The binder covers a largely helical surface of its target, an AraC family transcriptional regulator from Blautia, where nonpolar side chains lie among polar and charged ones. It is a minibinder of 71 residues, with two helices joined by a loop.

Target sequence: MLGAIPGGLDIEKTYQLIDLYVQECERMQTIESVKSLQYAMIQDFCRRTGDIRIPEGISSEVYSCMNYIRGHINEPINIEDVAKQIHRSSSYTMKCFKDELGINMGAYITRCKLEEAKSLLTYSDKSLAEIADYLCFSSQSYFQNVFKKKYNVTPMQYRKQTQHLQNTQ

Starting binder: SARARLEARALREGKQVFKDTAYELLDIEAEHKRGRPDDPESRERFKRRTEAAYGRGARKINEIIAELRAQ

The two are predicted to dock like this:
Amino acid sequence: MLGAIPGGLDIEKTYQLIDLYVQECERMQTIESVKSLQYAMIQDFCRRTGDIRIPEGISSEVYSCMNYIRGHINEPINIEDVAKQIHRSSSYTMKCFKDELGINMGAYITRCKLEEAKSLLTYSDKSLAEIADYLCFSSQSYFQNVFKKKYNVTPMQYRKQTQHLQNTQ
Amino acid sequence: SARARLEARALREGKQVFKDTAYELLDIEAEHKRGRPDDPESRERFKRRTEAAYGRGARKINEIIAELRAQ
């Protein structure tokens, strides 16, 4: 039996899914219903693939904020820019983000940067200072502290472990 | 009425954005299946492209709604 990824990416089944959503879209009477349907479509599409997970129970607005953050981790991210993605105030956006995801937006931004840092430590020769600068951390010291807190190893320890494994293969 | 025409235009534009996004997703999956879909890098690329396509469409629809509400 194929896993969700191989069986869920059958192009004919995906065409049928998309065609059903486009037909339903044509019956919509308000722009708000089109917006809701678009979110339902992406949730259904991602569920079929198994490689893309949208957290259950989050709004389309919070999901849009998550996507913006992930796409801009190598740039300064301020809350006003995130809120502009959904045309809401910064206060509203931060509250919805926290209420739905259970962590504040700043913590989510840091998490995303740390995930990218792991990739940079494994697959690049960037120094720790260069990584901290590239990901817009306030300092190398802060980067090292949050990395160790999250992963229980220092960035340099992580690099040695992952590059060692690549060298033995 | 003028209001009804604004709402009808916003709806037509929103439906077009929806369809553009929908067919973009289909193209992204088709390209992914033609490549190496089991490769971890290919899976990550598929995820990024899918999320970006939805993000562009969602932003456009939100923009249409905001403009309609401002009228």

None of these binders has been made or assayed; all structures and outcomes are computed. Each candidate carries mutations in the template, the best binder so far, and is compared with it. Mutations carry forward only when a candidate becomes the template.

## Candidate 1

In the binder's first helix, K19 touches target V22 and forms a salt bridge with E26, T21 grazes target Q38 and M41, and A30 grazes target I11. In the second, R59 hydrogen-bonds to target Q85. Should K19P/T21F/A30V/R59M bind worse than the template?

Result: Yes, it is predicted to bind far worse. No reliable pose emerges. Proline may disrupt the helix as well as remove the salt bridge, though its effect is not isolated.

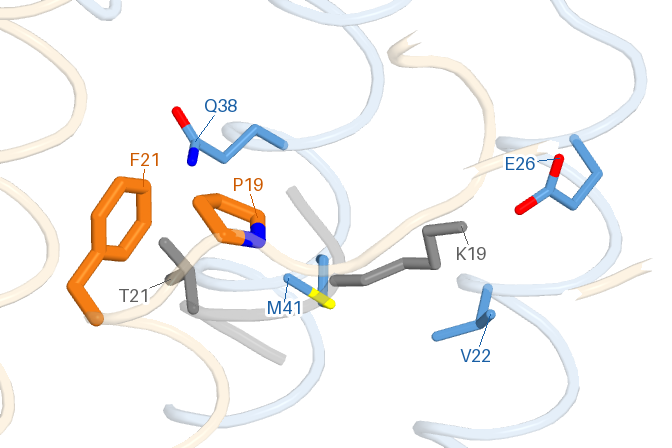
T21F and K19P, laid onto the template's pose near target V22, E26, Q38 and M41, with old side chains gray, new ones orange and target residues blue. In every panel, a dashed line is a polar contact in that particular model; the text follows the consensus of the predictions, so the two can differ.

## Candidate 2

Binder L26 rests on target T14 and Y15, T50 on F45 and I52, and Y54 on Q38, Y39, I42 and Y63. The binder's loop residue P37 has no lasting contact. How does L26G/P37K/T50A/Y54M rate for binding?

Result: Neutral, by prediction. G26 hardly reaches the target, A50 keeps target F45, and M54 meets I42, C46 and P55. New hydrogen bonds from binder Y23 and D27 to target D19 and Y15 may offset the lost packing.

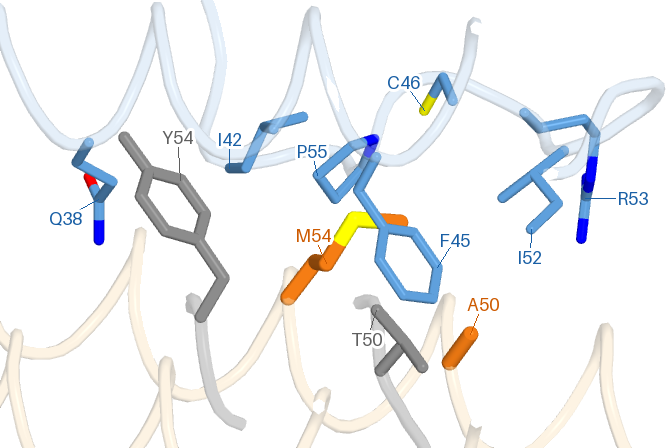
Y54M and T50A near target Q38, I42, F45, C46 and I52.

## Candidate 3

Binder V17, in the first helix, only brushes target Q38. What is the expected outcome of V17H?

Result: Binding is expected to be comparable. Histidine also just brushes Q38, suggesting a marginal position.

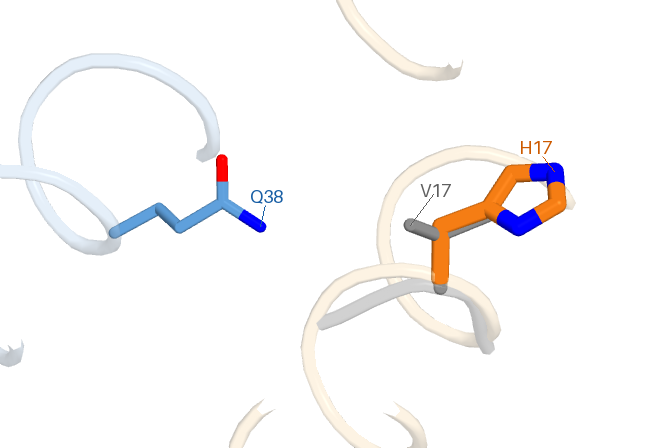
V17H beside target Q38.

## Candidate 4

Binder A66, late in the second helix, lies against target H87. What happens to binding with A66S?

Result: Predicted binding stays put. Serine keeps the contact, probably because it is nearly as small as alanine.

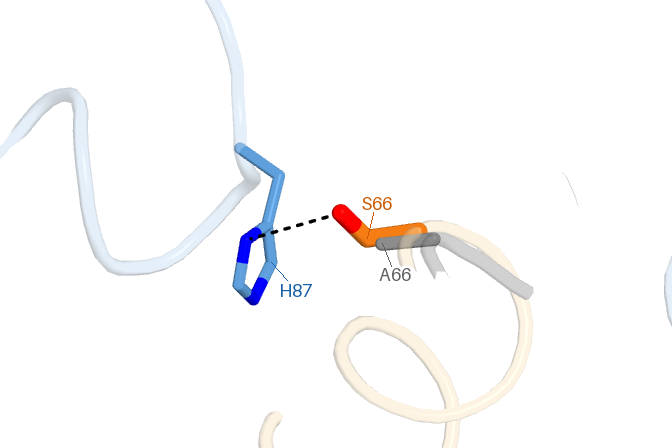
A66S beside target H87.

## Candidate 5

The template still has V17 at the fringe of target Q38. Does V17Y enhance binding?

Result: No, modelled binding is essentially unaltered. Even this larger ring finds little to touch.

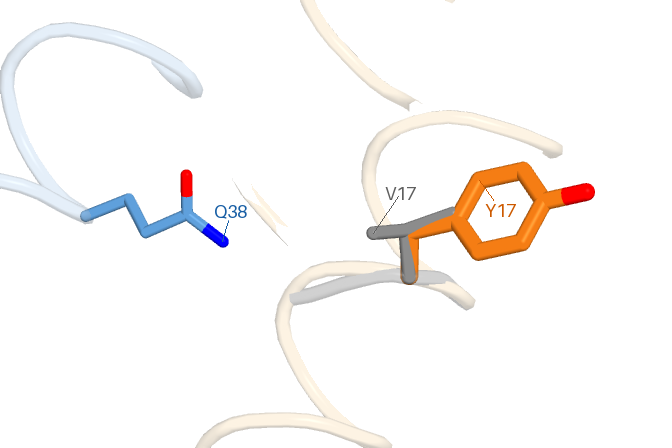
V17Y beside target Q38.

## Candidate 6

Binder A10, early in the first helix, makes glancing contact with target I31. Should A10F bind worse than the template?

Result: No, the prediction is about the same. Phenylalanine gets no firmer hold on I31, so its nonpolar surface apparently goes unused.

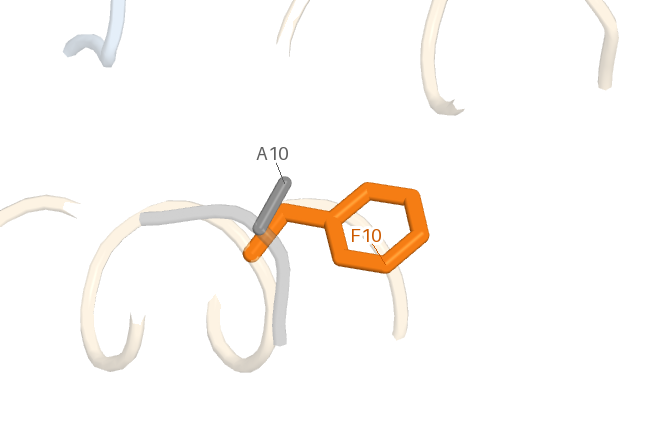
A10F, with no target residue close enough to draw.

## Candidate 7

Binder T50, in the second helix, sits against target F45 and I52. How does T50L rate for binding?

Result: Beneficial, by prediction, and this becomes the template. L50 touches F45 but no longer I52, so added contacts do not explain the gain. Leucine may suit the nonpolar surroundings better, and it favors a helix more than threonine does.

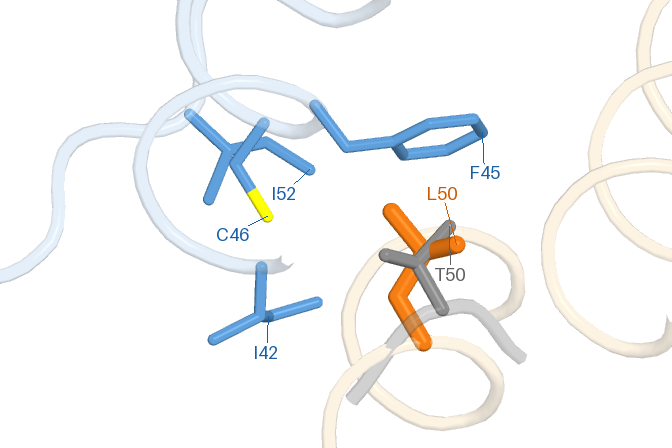
T50L near target I42, F45, C46 and I52.

## Candidate 8

Binder E29 hydrogen-bonds to target T14 and touches F45 and T49. In the second helix, K47 lies on target I52, E51 touches target N67 and pairs with R70, and A66 meets target H87. What is the expected outcome of E29R/K47Y/E51M/A66F?

Result: Binding is expected to improve, and all four mutations enter the template. The pose shifts. R29 rests on target T14 and F45, Y47 hydrogen-bonds to target T49 through both backbone and side chain, M51 meets target I42, and F66 reaches target L120, K126 and Y134. Binder A58 and R59 now engage target Y123. The new packing and hydrogen bonds may help, but this candidate cannot apportion the credit.

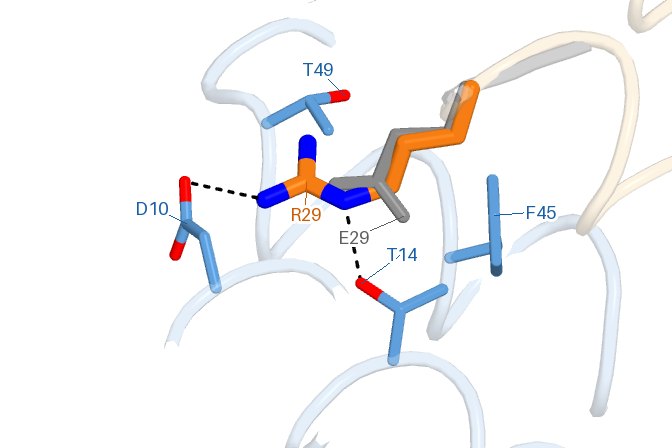
E29R near target D10, T14, F45 and T49, with the old binder laid onto the new pose.

## Candidate 9

Binder F66 now lies against target L120, K126 and Y134. What happens to binding with the reversion F66A?

Result: Predicted binding holds steady, and the template keeps F66. Alanine returns to target H87. The ring seems dispensable, which suggests that the preceding gain rests on some combination of R29, Y47 and M51.

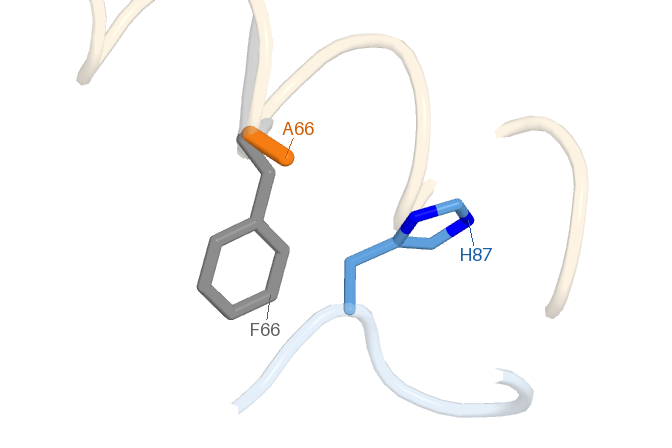
F66A beside target H87, with the old binder laid onto the new pose.

## Candidate 10

Binder R29 touches target T14 and F45, R48 touches Q169, L50 touches F45, and I65 spans I31, K35 and Y134. Does R29M/R48K/L50F/I65V enhance binding?

Result: No, modelled binding is diminished. M29 keeps the same partners and F50 adds target I42, but K48 loses contact and V65 retains only target I31. Binder L25 also leaves target M41 and I42. These losses may outweigh the added contact.

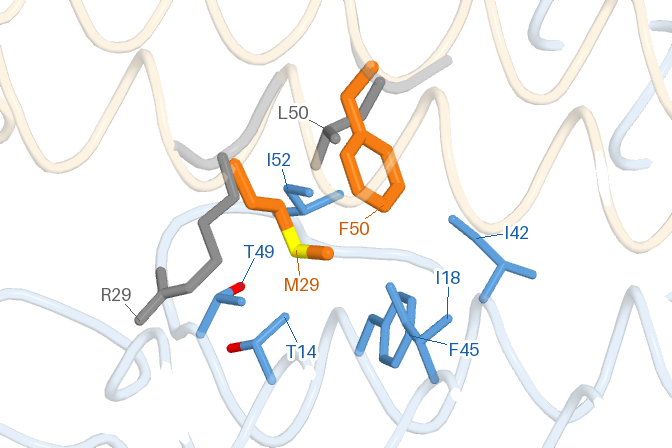
R29M and L50F near target T14, I18, I42, F45 and T49.

## Candidate 11

Binder F18, in the first helix, nestles among target Y21, C25, V34, L37, Q38 and M41. Should F18I bind worse than the template?

Result: Yes, it is predicted to bind far worse. Isoleucine misses target Y21 and L37, and binder Y47 loses its backbone hydrogen bond to target T49. This mostly nonpolar pocket seems to need phenylalanine's reach and flat shape, which a shorter, branched side chain cannot supply.

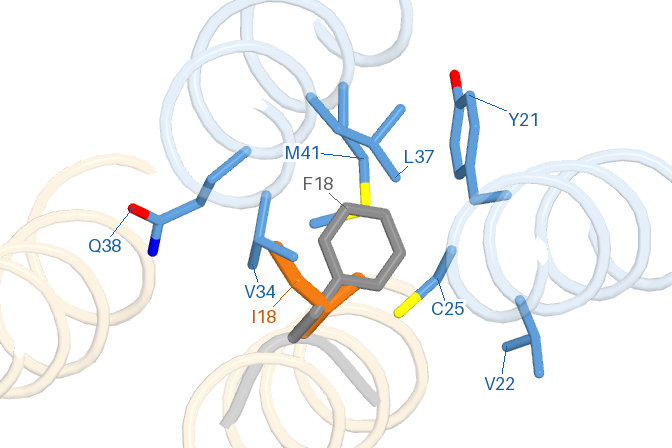
F18I among target Y21, C25, V34, L37, Q38 and M41.

## Candidate 12

Binder L26 covers target T14 and Y15, M51 meets I42, and I65 spans I31, K35 and Y134. Binder R69 touches target Y134 and forms a salt bridge with D133. How does L26Q/M51Y/I65Y/R69I rate for binding?

Result: Very harmful, by prediction. Y51 gains a hydrogen bond to target Q43, but Q26 loses target T14, Y65 trades target K35 and Y134 for E32, and I69 has no lasting contact. Binder Y47 also loosens from target T49. The damage may be spread over several sites.

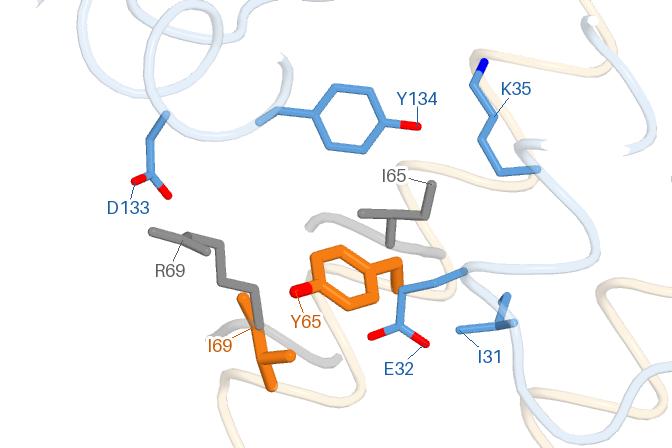
I65Y and R69I near target I31, E32, K35, D133 and Y134.

## Candidate 13

Binder G14 skims target I31 and V34, F18 fills its pocket, and K19 pairs with target E26. Binder R59 engages target T122, Y123 and D125. What is the expected outcome of G14K/F18V/K19L/R59F?

Result: Binding is expected to be severely impaired, and no dependable pose is found. Valine probably underfills the pocket, as isoleucine seems to. Crowding by K14 and removal of the salt bridges to target E26 and D125 could contribute.

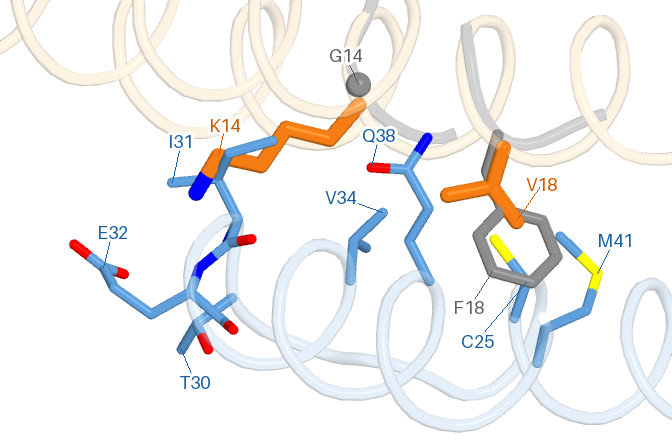
F18V and G14K, laid onto the template's pose near target C25, I31, V34, Q38 and M41.

## Candidate 14

Binder F18 occupies the pocket by target Y21 and L37, R29 and L50 share target F45, and I65 spans target I31, K35 and Y134. What happens to binding with F18M/R29F/L50Y/I65M?

Result: Predicted binding goes down. M18 keeps the pocket contacts and the other new residues all add partners, with Y50 hydrogen-bonding to the backbone of target I42. Yet binder L25 leaves target M41, and F46 and Y47 lose contacts with target T49. The added bulk may unseat its neighbors.

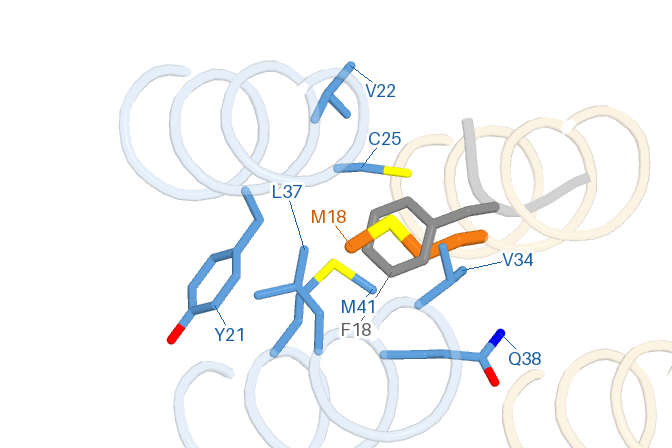
F18M among target Y21, C25, V34, L37, Q38 and M41.

## Candidate 15

In the second helix, binder F46 touches target T49, and Y54 lies along Q38, Y39, I42 and Y123. Binder N62 hydrogen-bonds to target K35 and the Y123 backbone, while R69 pairs with target D133. Does F46M/Y54W/N62Y/R69Y enhance binding?

Result: No, modelled binding is reduced. W54 hydrogen-bonds to target Q38, Y62 to E116 and S119, and Y69 to D133. However, M46 loses contact, binder Y47 loosens from target T49, and binder R59 loses its salt bridge. The new bonds apparently do not compensate.

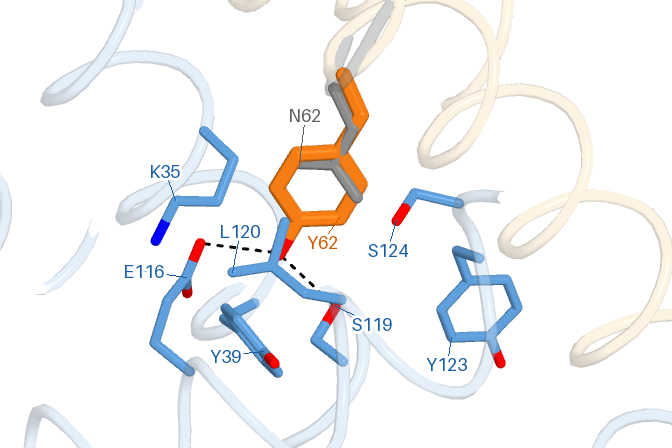
N62Y near target K35, E116, S119, L120 and Y123.

## Candidate 16

Binder A22 touches target I18 and M41, L26 covers T14 and Y15, L50 meets F45, and Y54 lies along Q38, Y39, I42 and Y123. Should A22I/L26G/L50A/Y54I bind worse than the template?

Result: Yes, it is predicted to bind far worse. The pose shifts. I22 adds target Y21, but G26 and A50 make little or no contact and I54 keeps only target I42. Candidate 2 tolerates similar trimming, so the cause may lie in I22, I54 or the changed template.

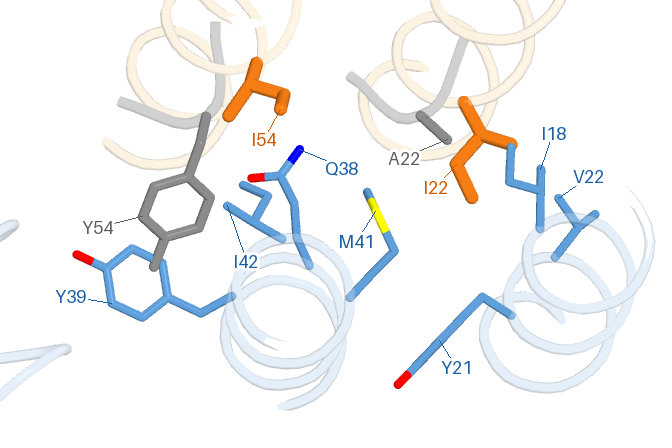
A22I and Y54I near target I18, Y21, Q38, Y39, M41 and I42.

## Candidate 17

Binder F18 sits in its pocket, K19 pairs with target E26, Y47 hydrogen-bonds to target T49, and L68 grazes target I31. How does F18M/K19Y/Y47M/L68Y rate for binding?

Result: Harmful, by prediction. M18 again keeps the pocket contacts, and Y68 stays peripheral. Y19 touches target V22 and C25 without a salt bridge, while M47 touches target C46 without hydrogen bonds. Losing these polar links is a plausible cause, though methionine may also fit the pocket less well.

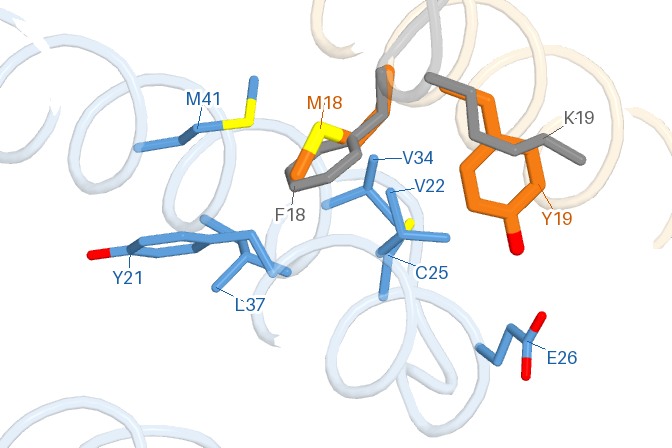
F18M and K19Y near target Y21, V22, C25, E26, L37 and M41.

## Candidate 18

Near the end of the second helix, binder R69 pairs with target D133 and touches Y134. What is the expected outcome of R69A?

Result: Binding is expected to be comparable, and the template keeps R69. Alanine has no lasting contact, so this salt bridge appears to add little, perhaps because water competes for it.

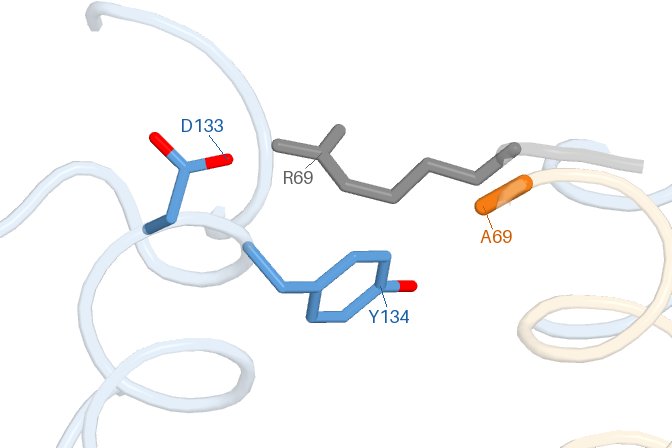
R69A near target D133 and Y134.

## What this target wants

The best design is candidate 8, carrying E29R/K47Y/T50L/E51M/A66F. It is predicted to bind far better than the starting binder, with a confidently modelled interface.

Final binder: SARARLEARALREGKQVFKDTAYELLDIRAEHKRGRPDDPESRERFYRRLMAAYGRGARKINEIIFELRAQ

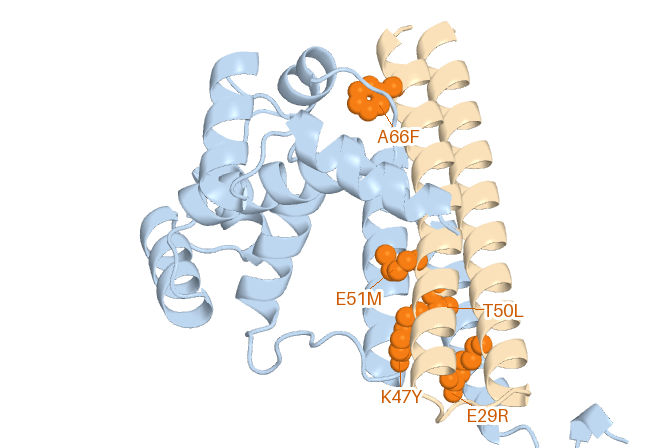
The final complex, with the target pale blue, the binder pale orange and the side chains that differ from the start as orange spheres.

The predictions most clearly favor phenylalanine at binder position 18, in the pocket lined by target Y21, C25, V34, L37, Q38 and M41. Isoleucine there is very costly, and methionine and valine appear only in candidates predicted to bind worse.

They also favor leucine over threonine at binder position 50, against target F45; aromatic residues there appear only in lower-ranked combinations. Binder R29, Y47 and M51 are favored as a group, supplying packing around target T14, I42 and F45 and hydrogen bonds to T49. On less direct evidence, the predictions support keeping the positive charge of binder K19 opposite target E26, and nonpolar I65 against target I31.

Binder positions 10, 17, 66 and 69 tolerate the single mutations tried. The predictions argue against shortening the side chain at 18 and, more tentatively, against proline in the first helix or added bulk that pulls binder L25 from target M41 and I42 or binder Y47 from target T49.